A lysine, the first of an adjacent pair in a loop, marked the binding site on the CBM20 domain of glucoamylase ARB_02327-1 from Arthroderma benhamiae. The binder was an antibody Fv, numbered here sequentially along each chain. All structures and outcomes were computed rather than measured, and may be mistaken.

Target: TALPTKNNVRFRLLATTQVGEDVFLVGSIPELGSWDVKKAVPLNADIYADNCHQWYVDIELPTAVAFEYKFIRKRGGEVVWEQDPNRKYTVPQTCGVSGAIKRDTWR

Starting antibody: VH: QVQLQQWGAGLLKPSETLSLTCAVYGGSFTGFTDSWIRQPPGKGLEWIGEIYPSGRTNYNPSLKSRVTMSVDTSKNQFSLKVSSVTAADTAVYFCARFTYLYEIEVVWGKGTTVTVSS VL: QSVLTQPPSASGTPGQRVSISCSGSSSNIGRYAVWWYQQLPGTAPKLLIFVRPGRPSGVPDRFSGSKSGTSASLAISGLRSEDEADYYCAAWEFRLDMDVFGTGTKVTVL

Folding the sequences together gives this model.
């Protein structure tokens, strides 16, 4: 059969945050909002712990397409972007068991 | 602080073209998206479309065939045209600027009442 | 036409808590942040808050929001007469490349 054109990706970000802060993912492809913060994808912190400051989101993305992205933090009305350069990724196009994890740490 | 001022003709006959302009004072030249939203009398909000500083647009698919938006970056203005209007286009039309590069801020114009006569 | 569903009205007495629900789908609320707008009579809408999954927005004011799955909620605590207004939720709709608004909720202070 044909190779999959989409794959599930877990973006996992290690970032120390305070109560009331939110983390979002924004990137160059439409699935990641085409750099529009209004269309940024929120990350989850429900497994964030003192010994592992983990944020994550699972999202289905096209395979074999190189794209760029950044994480942003939101504190009240303030938006804090990651410093340059943009992160880069190409979702693997694999046969069989699907799924990929992109592991990042806030710089 | 961002402020919006909007203008355009408020009374139209069927088949005419609605033309509205919104000027933006203050704020950044990048890191924003501009939108038009309308509200028929006594009803809810309907998104018409948005335009980026680059000139790229997204339009409500139900209106797309009749809608054109444009920007004039030298004047920090953006415009809406709706062709072939009918009574169904009677509404208050709002422009809005979403600024999100360093702070989240959404500023709306005061609205322009547009009436399409029968 | 794709819209987010809200109750048409909600009411309370001064000091009470009122909640407004907003129902959507996986291609809008399930994927993107939810925005809440307040529209006082005769005026343009005003951004009130926006909602993230997992944690309410950090505004410790009388207005708070939450989101779970494909639904969101706005809560108004300590209800005051100046809160009497129409409230709209909104989110981006990936399938249509457009913002979609909720049907609106009129809040009345008794």
């Amino acid at each position: 059969t044909a190779l999959p054109t989409k794959n599930n990706v877990r973006f996992r970000l290690l970032a120390t945050t305070q109560v009331g802060e939110d983390v979002f993912l924004v990137g160059s492809i439409p699935e990641l909002g085409s750099w529009d913060v209004k269309k940024a994808v929120p990350l989850n912190a429900d497994i964030y712990a003192d010994n592992c400051h983990q944020w994550y989101v699972d999202i289905e993305l096209p395979t074999a397409v190189a794209f760029e992205y950044k994480f942003i933090r939101k504190r009240g009305g303030e938006v804090v972007w990651e410093q340059d350069p943009n992160r880069k990724y190409t979702v693997p196009q694999t046969c069989g068991v699907s799924g990929a994890i992109k592991r990042d740490t806030w710089r | 602080q961002v402020q919006l001022q909007q203008w355009g003709a408020g009374l139209l006959k069927p088949s005419e073209t609605l033309s509205l302009t919104c000027a933006v004072y203050g704020g950044s030249f990048t890191g924003f998206t501009d939108s038009w939203i309308r509200q028929p009398p006594g009803k809810g909000l309907e998104w018409i479309g948005e335009i980026y500083p680059s000139g790229r647009t997204n339009y409500n698919p139900s209106l797309k065939s009749r809608v054109t938006m444009s920007v004039d970056t030298s004047k920090n203005q953006f415009s809406l045209k709706v062709s072939s209007v009918t009574a169904a286009d009677t509404a208050v039309y709002f422009c809005a600027r979403f600024t999100y590069l360093y702070e989240i801020e959404v500023v709306w114009g005061k609205g322009t009442t547009v009436t399409v006569s029968s | 036409q794709s819209v987010l569903t809200q109750p048409p009205s909600a009411s309370g007495t001064p000091g009470q808590r009122v909640s407004i629900s907003c129902s959507g789908s996986s291609s809008n609320i399930g994927r993107y942040a939810v925005w809440w707008y307040q529209q006082l009579p005769g005026t343009a809408p005003k951004l009130l808050i926006f909602v993230r999954p997992g944690r309410p927005s950090g505004v410790p004011d009388r207005f708070s929001g939450s989101k779970s799955g494909t639904s969101a909620s706005l809560a108004i605590s300590g209800l005051r007469s100046e809160d009497e207004a129409d409230y709209y939720c909104a989110a981006w709709e990936f399938r249509l490349d457009m913002d979609v608004f909720g049907t609106g909720t009129k809040v009345t202070v008794l």

Initially, target Lys38 lay against heavy Phe98 and light Trp35 and paired with light Asp99, while target Lys39 met light Trp92 and heavy Glu50. Each candidate was made from the template, the best design so far.

With heavy Tyr100Lys+Tyr102Arg in CDR-H3, the antibody was predicted to bind far worse. Heavy Tyr100 had covered target Asp36 and Val37, and heavy Tyr102 had shared a backbone hydrogen bond with target Val79. No reliable pose emerged, perhaps because a packing ring had become a positive charge near the target's lysines.

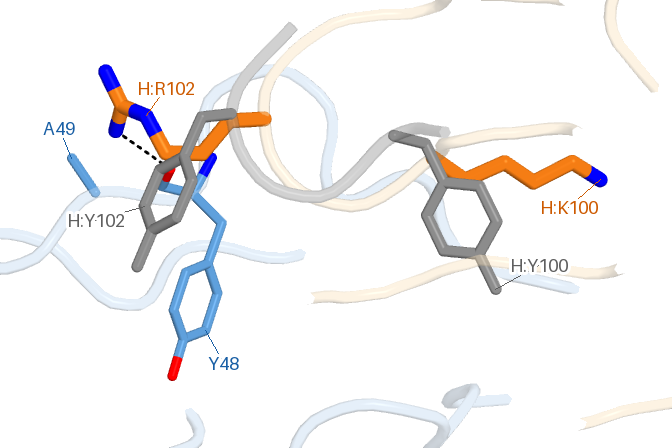
Heavy Tyr100Lys+Tyr102Arg near target Tyr48 and Ala49, with the old binder overlaid on the new pose, old side chains gray, new ones orange and target residues blue. Each close-up shows one of several predicted models, with close polar atoms joined by dashes; the discussion ignores those that don't recur across predictions.

For heavy Phe98Asp + light Arg31Glu, predicted binding was far lower. The ring against target Lys38 was removed, and CDR-L1 gained an acid where it had skirted target Glu31 and Glu60. Repulsion was plausible, but the pose was too uncertain to tell.

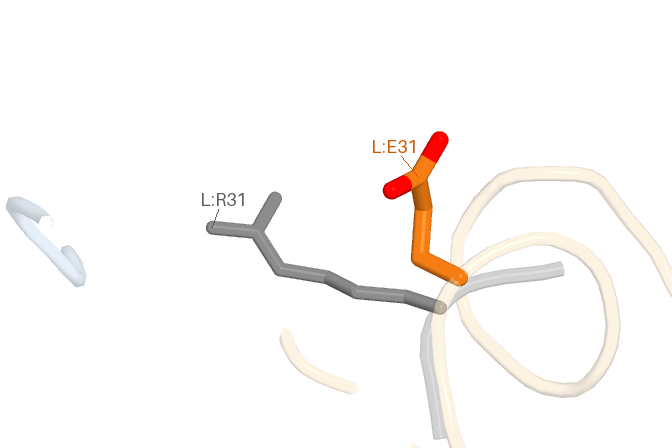
Light Arg31Glu in overlay, with no target residue close enough to draw.

Heavy Phe98Arg+Tyr102Phe + light Arg52Tyr greatly weakened predicted affinity. These edits removed the CDR-L2 salt bridge to target Asp22 and put a like charge where a ring had met target Lys38. Either might explain why no dependable complex was found.

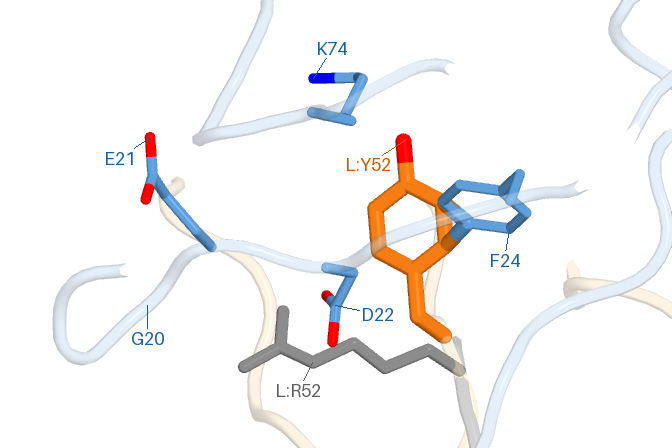
Light Arg52Tyr near target Asp22, Phe24 and Lys74.

Given light Ala33Val+Trp92Asp, the candidate was expected to bind far worse. Light Ala33 had only grazed the target, whereas light Trp92 in CDR-L3 had supported target Lys39. No clear pose remained, possibly because aspartate could not replace a broad ring along the lysine's hydrocarbon stem.

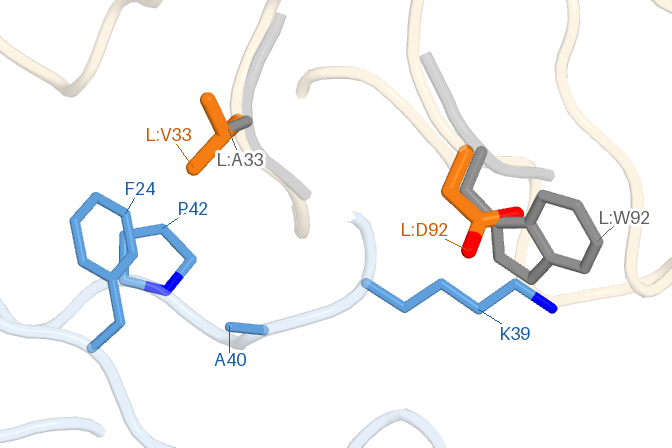
Light Ala33Val+Trp92Asp near target Phe24, Lys39 and Pro42.

For heavy Glu50Tyr + light Tyr32Val, predicted binding held steady. In CDR-H2, a salt bridge to target Lys39 became a hydrogen bond, but a like charge beside target Asp36 also disappeared, perhaps an even trade. Light Val32 still touched the lysine, and the template stayed unchanged.

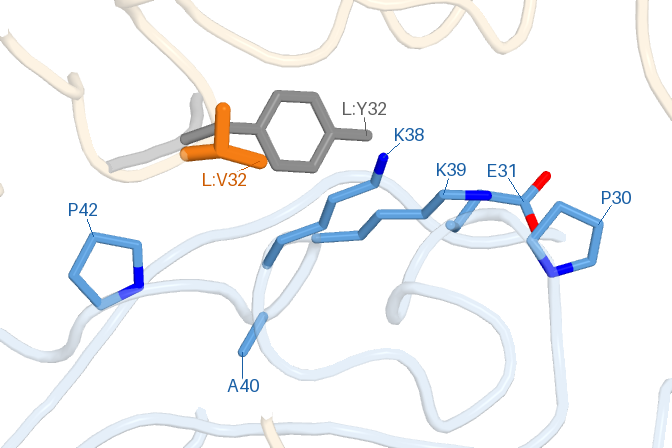
Light Tyr32Val near target Glu31, Lys38 and Lys39.

Heavy Phe98Asp+Leu101Phe+Glu103Leu left predicted affinity about the same and was not kept. The first two edits gave up close contacts with target Lys38 and Trp81. In possible compensation, the pose shifted, heavy Leu103 met target Gly77 and Glu78, and heavy Tyr102 settled against target Val37, Val79 and Trp81.

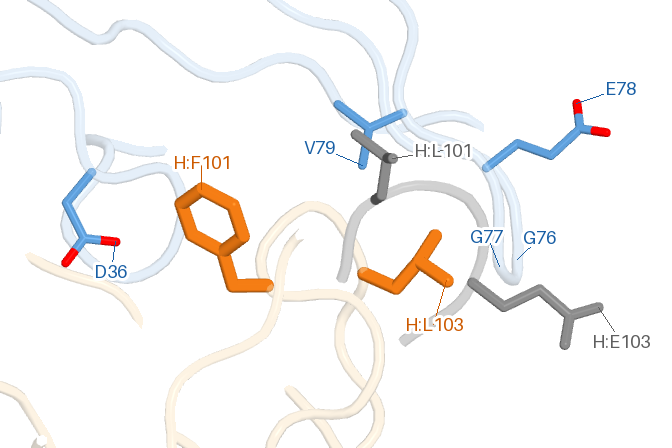
Heavy Leu101Phe+Glu103Leu in overlay near target Asp36, Gly77 and Glu78.

With heavy Tyr102Val + light Arg52Asn+Phe94Ser, the antibody was predicted to bind far worse. It lost the arginine paired with target Asp22 and the CDR-L3 ring covering target Pro30 and Glu31. Without a trustworthy pose, the contacts could not explain the drop.

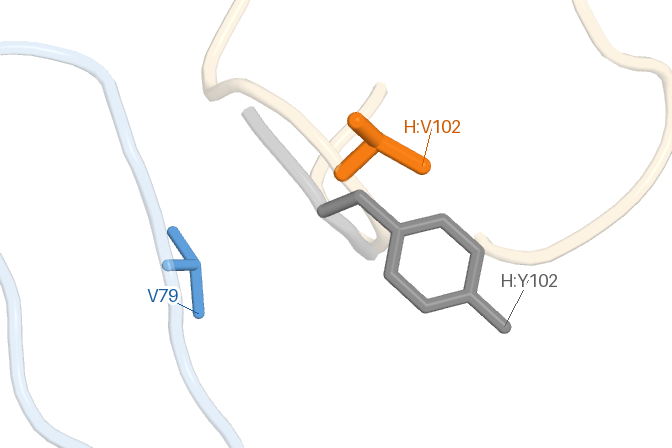
Heavy Tyr102Val beside target Val79.

For light Ala33Tyr+Arg52Leu, computed binding was about level, so the template stood. The CDR-L1 tyrosine reached target Phe24 and Lys38 and hydrogen-bonded to the backbone of target Val37 and Lys38. That may have offset the leucine's inability to pair with target Asp22.

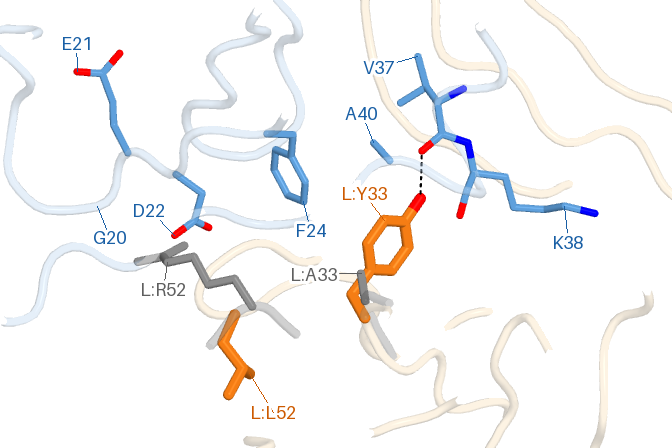
Light Ala33Tyr+Arg52Leu near target Asp22, Phe24, Val37 and Lys38.

Heavy Leu101Arg+Ile104Phe improved predicted affinity and became the template. Where leucine had contacted target Trp81, arginine formed a salt bridge and backbone hydrogen bond with target Glu78. The phenylalanine lay against target Phe24, Val37 and Lys74. Charge pairing and a larger hydrophobic face may together have outweighed the backbone bonds lost at target Gly77 and Val79.

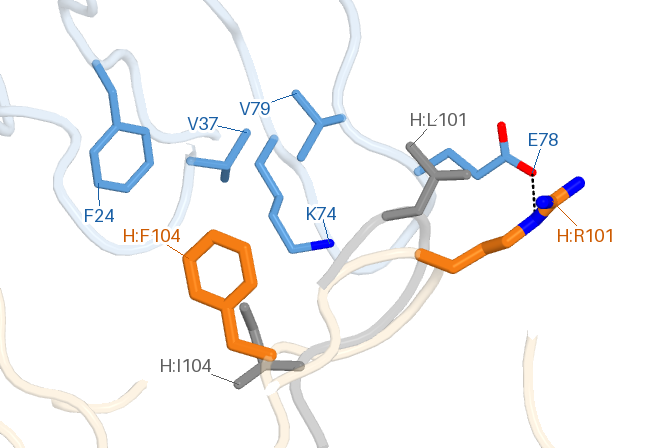
Heavy Leu101Arg+Ile104Phe in overlay near target Phe24, Val37, Lys74 and Glu78.

Once heavy Glu103Thr+Val106Asp was added, the antibody was expected to bind better, and both edits were carried forward. Heavy position 103 only brushed the target before and after, and heavy 106 made no lasting contact. The benefit may have come from reshaping CDR-H3, since heavy Arg101 gained a backbone hydrogen bond to target Trp81 and heavy Tyr102 regained its bond to target Val79. Heavy Thr33 also bonded to target Asp36.

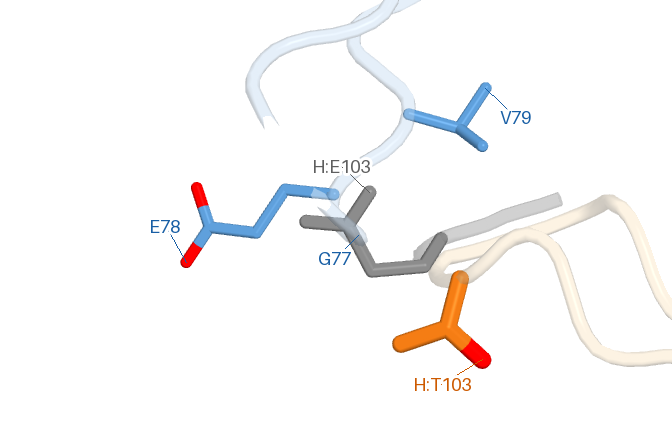
Heavy Glu103Thr in overlay near target Gly77, Glu78 and Val79.

For light Tyr32Phe+Glu93Asp, predicted binding was far lower. The CDR-L1 ring still rested on target Val41 but lacked the hydroxyl for bonding to the backbone of target Glu31. Light position 93 had no stable contact either way. The hydrogen bonds from heavy Thr33 and Arg101 also vanished, so the cost may have been spread out.

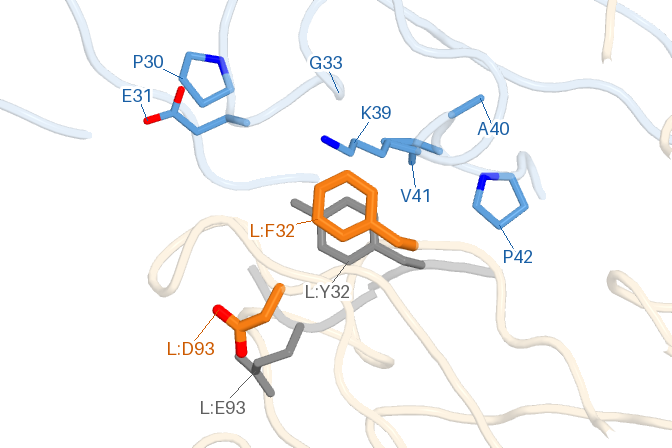
Light Tyr32Phe+Glu93Asp near target Glu31, Lys39 and Val41.

Heavy Thr33Asp+Asn58Trp sharply weakened predicted affinity. The CDR-H1 aspartate gained a salt bridge to target Lys38, but replaced a hydrogen bond to target Asp36 with a probably repulsive pairing of acids. Heavy Phe98 came off that lysine, and the bulky CDR-H2 tryptophan added little contact.

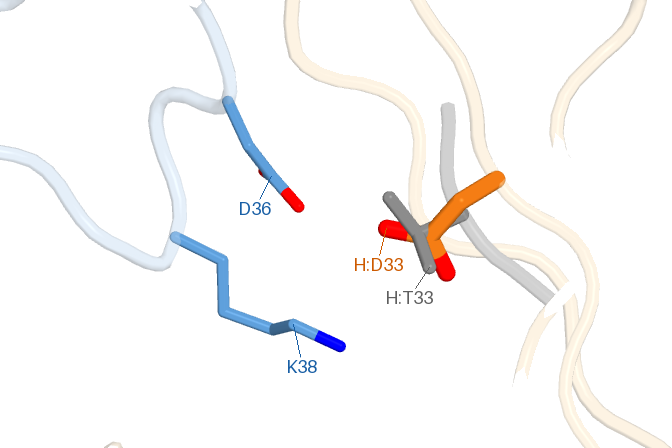
Heavy Thr33Asp near target Asp36 and Lys38.

With heavy Tyr100Leu + light Gly54Ile, the candidate was predicted to bind worse. Leucine scarcely reached target Val37, where the ring had rested, and heavy Thr33 and Tyr52 lost contacts with target Asp36. New CDR-L2 packing against target Asn44, Ala45 and Asp46 apparently did not compensate.

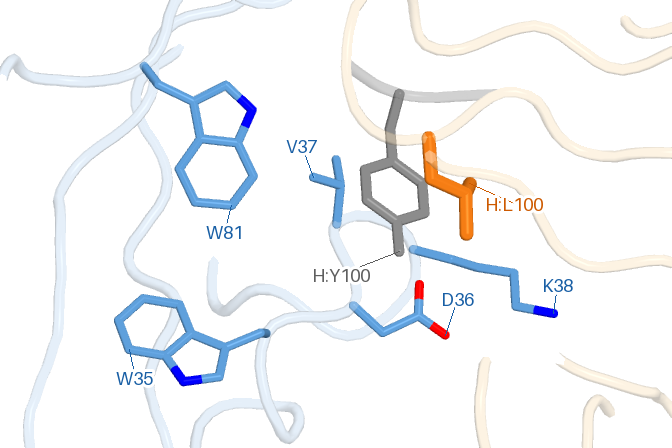
Heavy Tyr100Leu near target Asp36, Val37 and Trp81.

For heavy Tyr100Phe + light Arg52Asn, modelled binding was steady, and the template was retained. Phenylalanine preserved the contact with target Val37, suggesting that the ring mattered more than its hydroxyl. Asparagine exchanged the salt bridge for hydrogen bonds to target Asp22 and the backbone of target Leu43.

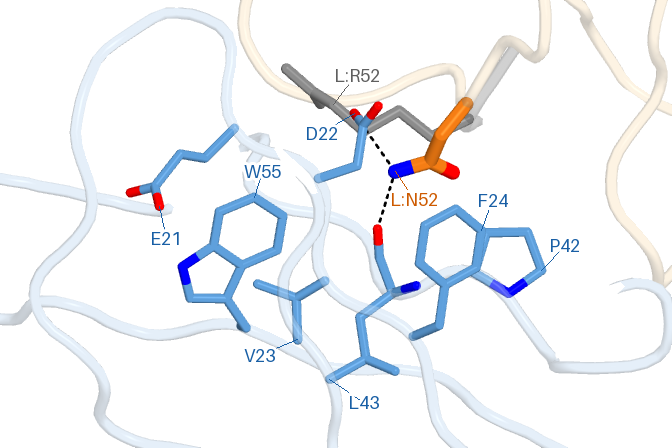
Light Arg52Asn near target Asp22, Pro42 and Leu43.

Heavy Phe104Asp + light Arg55Lys greatly reduced predicted affinity. Aspartate formed a salt bridge with target Lys74 but lost target Val37, while the CDR-L2 lysine loosened contact with target Ala45. Stripping water from a carboxylate in this partly hydrophobic patch may have cost more than the bridge returned.

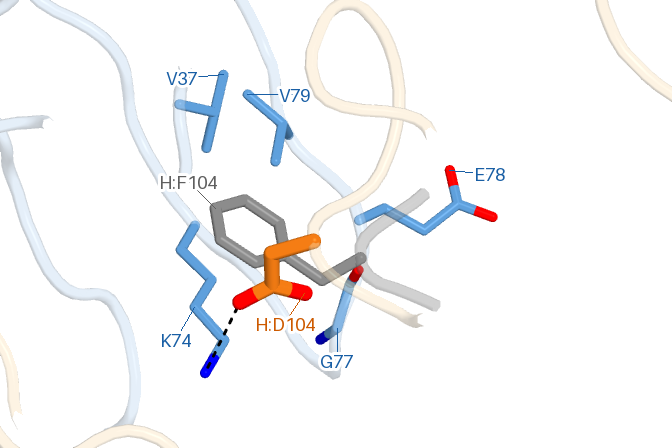
Heavy Phe104Asp near target Val37, Lys74 and Val79.

Given heavy Arg101Lys+Tyr102Gly, the antibody was expected to bind worse. The backbone hydrogen bonds to target Trp81 and Val79 both disappeared, as did the salt bridge from light Arg52 to target Asp22. Glycine may have left CDR-H3 too flexible to stay aligned with the target strand.

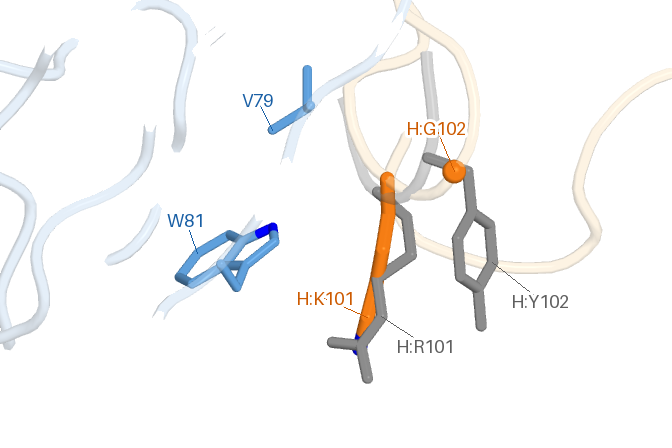
Heavy Arg101Lys+Tyr102Gly near target Val79 and Trp81.

For heavy Arg101Asp + light Trp92Tyr, predicted binding was far lower. The ring that had supported target Lys39 shrank, and an acid entered the loop near target Glu78. Either could have hurt, but the antibody could not be placed with confidence.

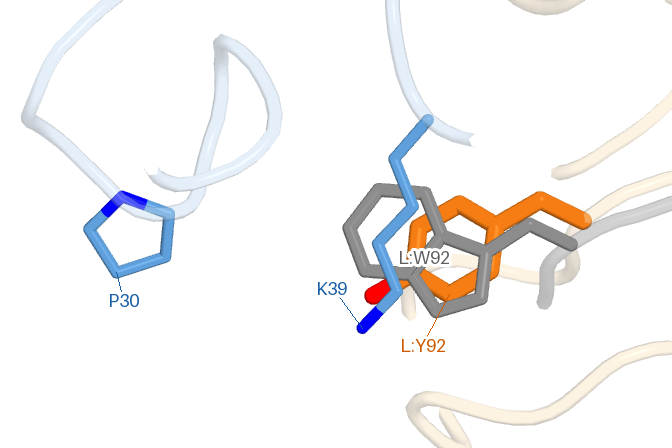
Light Trp92Tyr near target Pro30 and Lys39.

Heavy Thr30Ser+Tyr102Lys + light Gly54Asn improved predicted affinity and was kept. Heavy Lys102 retained the backbone bond to target Val79, which needed no ring, and the other two positions remained without steady contact. Any benefit seemed indirect: heavy Arg101 now leaned on target Trp81, heavy Phe104 on target Gly77, and light Val51 on target Asp22.

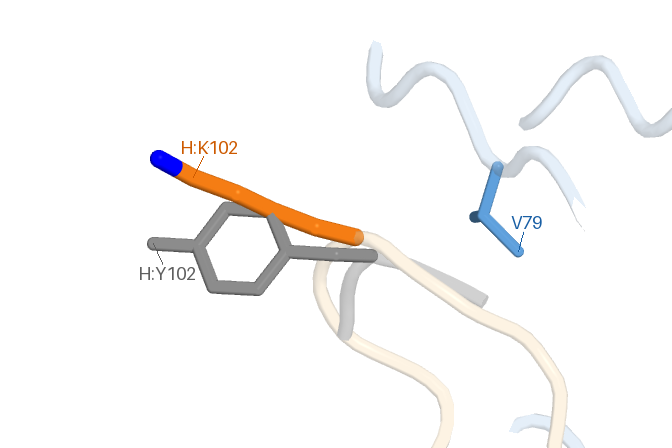
Heavy Tyr102Lys beside target Val79.

That candidate was the best overall, with a confidently modelled interface and far better predicted binding than the start. It carried heavy Thr30Ser+Leu101Arg+Tyr102Lys+Glu103Thr+Ile104Phe+Val106Asp and light Gly54Asn.

Final antibody: VH: QVQLQQWGAGLLKPSETLSLTCAVYGGSFSGFTDSWIRQPPGKGLEWIGEIYPSGRTNYNPSLKSRVTMSVDTSKNQFSLKVSSVTAADTAVYFCARFTYRKTFEDVWGKGTTVTVSS VL: QSVLTQPPSASGTPGQRVSISCSGSSSNIGRYAVWWYQQLPGTAPKLLIFVRPNRPSGVPDRFSGSKSGTSASLAISGLRSEDEADYYCAAWEFRLDMDVFGTGTKVTVL

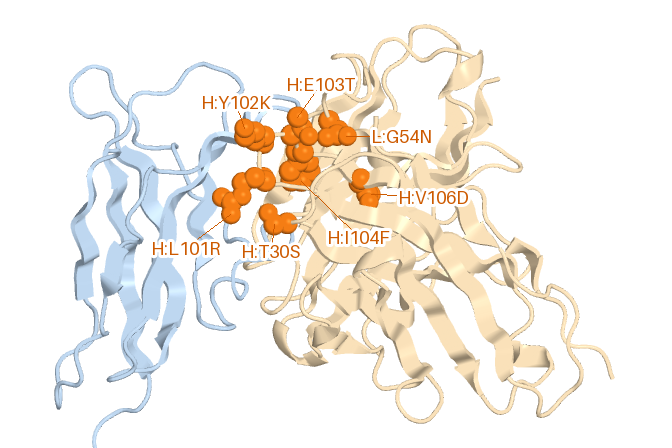
The whole final complex, with the target pale blue, the binder pale orange and side chains that differ from the start as orange spheres.

The predictions favored surrounding target Lys38 and Lys39 with rings and acids: aromatics at heavy 52 and 98 and light 35, 50 and 92, and carboxylates at heavy 50 and light 97 and 99. They also favored hydroxyls at heavy 33 and light 32, for target Asp36 and the backbone of target Glu31, and a polar partner for target Asp22 at light 52. Heavy 50 and 98 and light 32 and 52 nevertheless tolerated replacement in some combinations.

In CDR-H3, the preferred pattern was a ring at heavy 100, arginine at 101, a backbone bond to target Val79 from 102, and phenylalanine at 104. Because edits always came in groups, these preferences remained inferences. The candidates to avoid were those that put acids at heavy 33, 101 or 104 or light 31, placed glycine at heavy 102, removed the ring at heavy 100, or replaced light Trp92. A new salt bridge did not ensure better predicted binding when existing packing and hydrogen bonds were lost with it.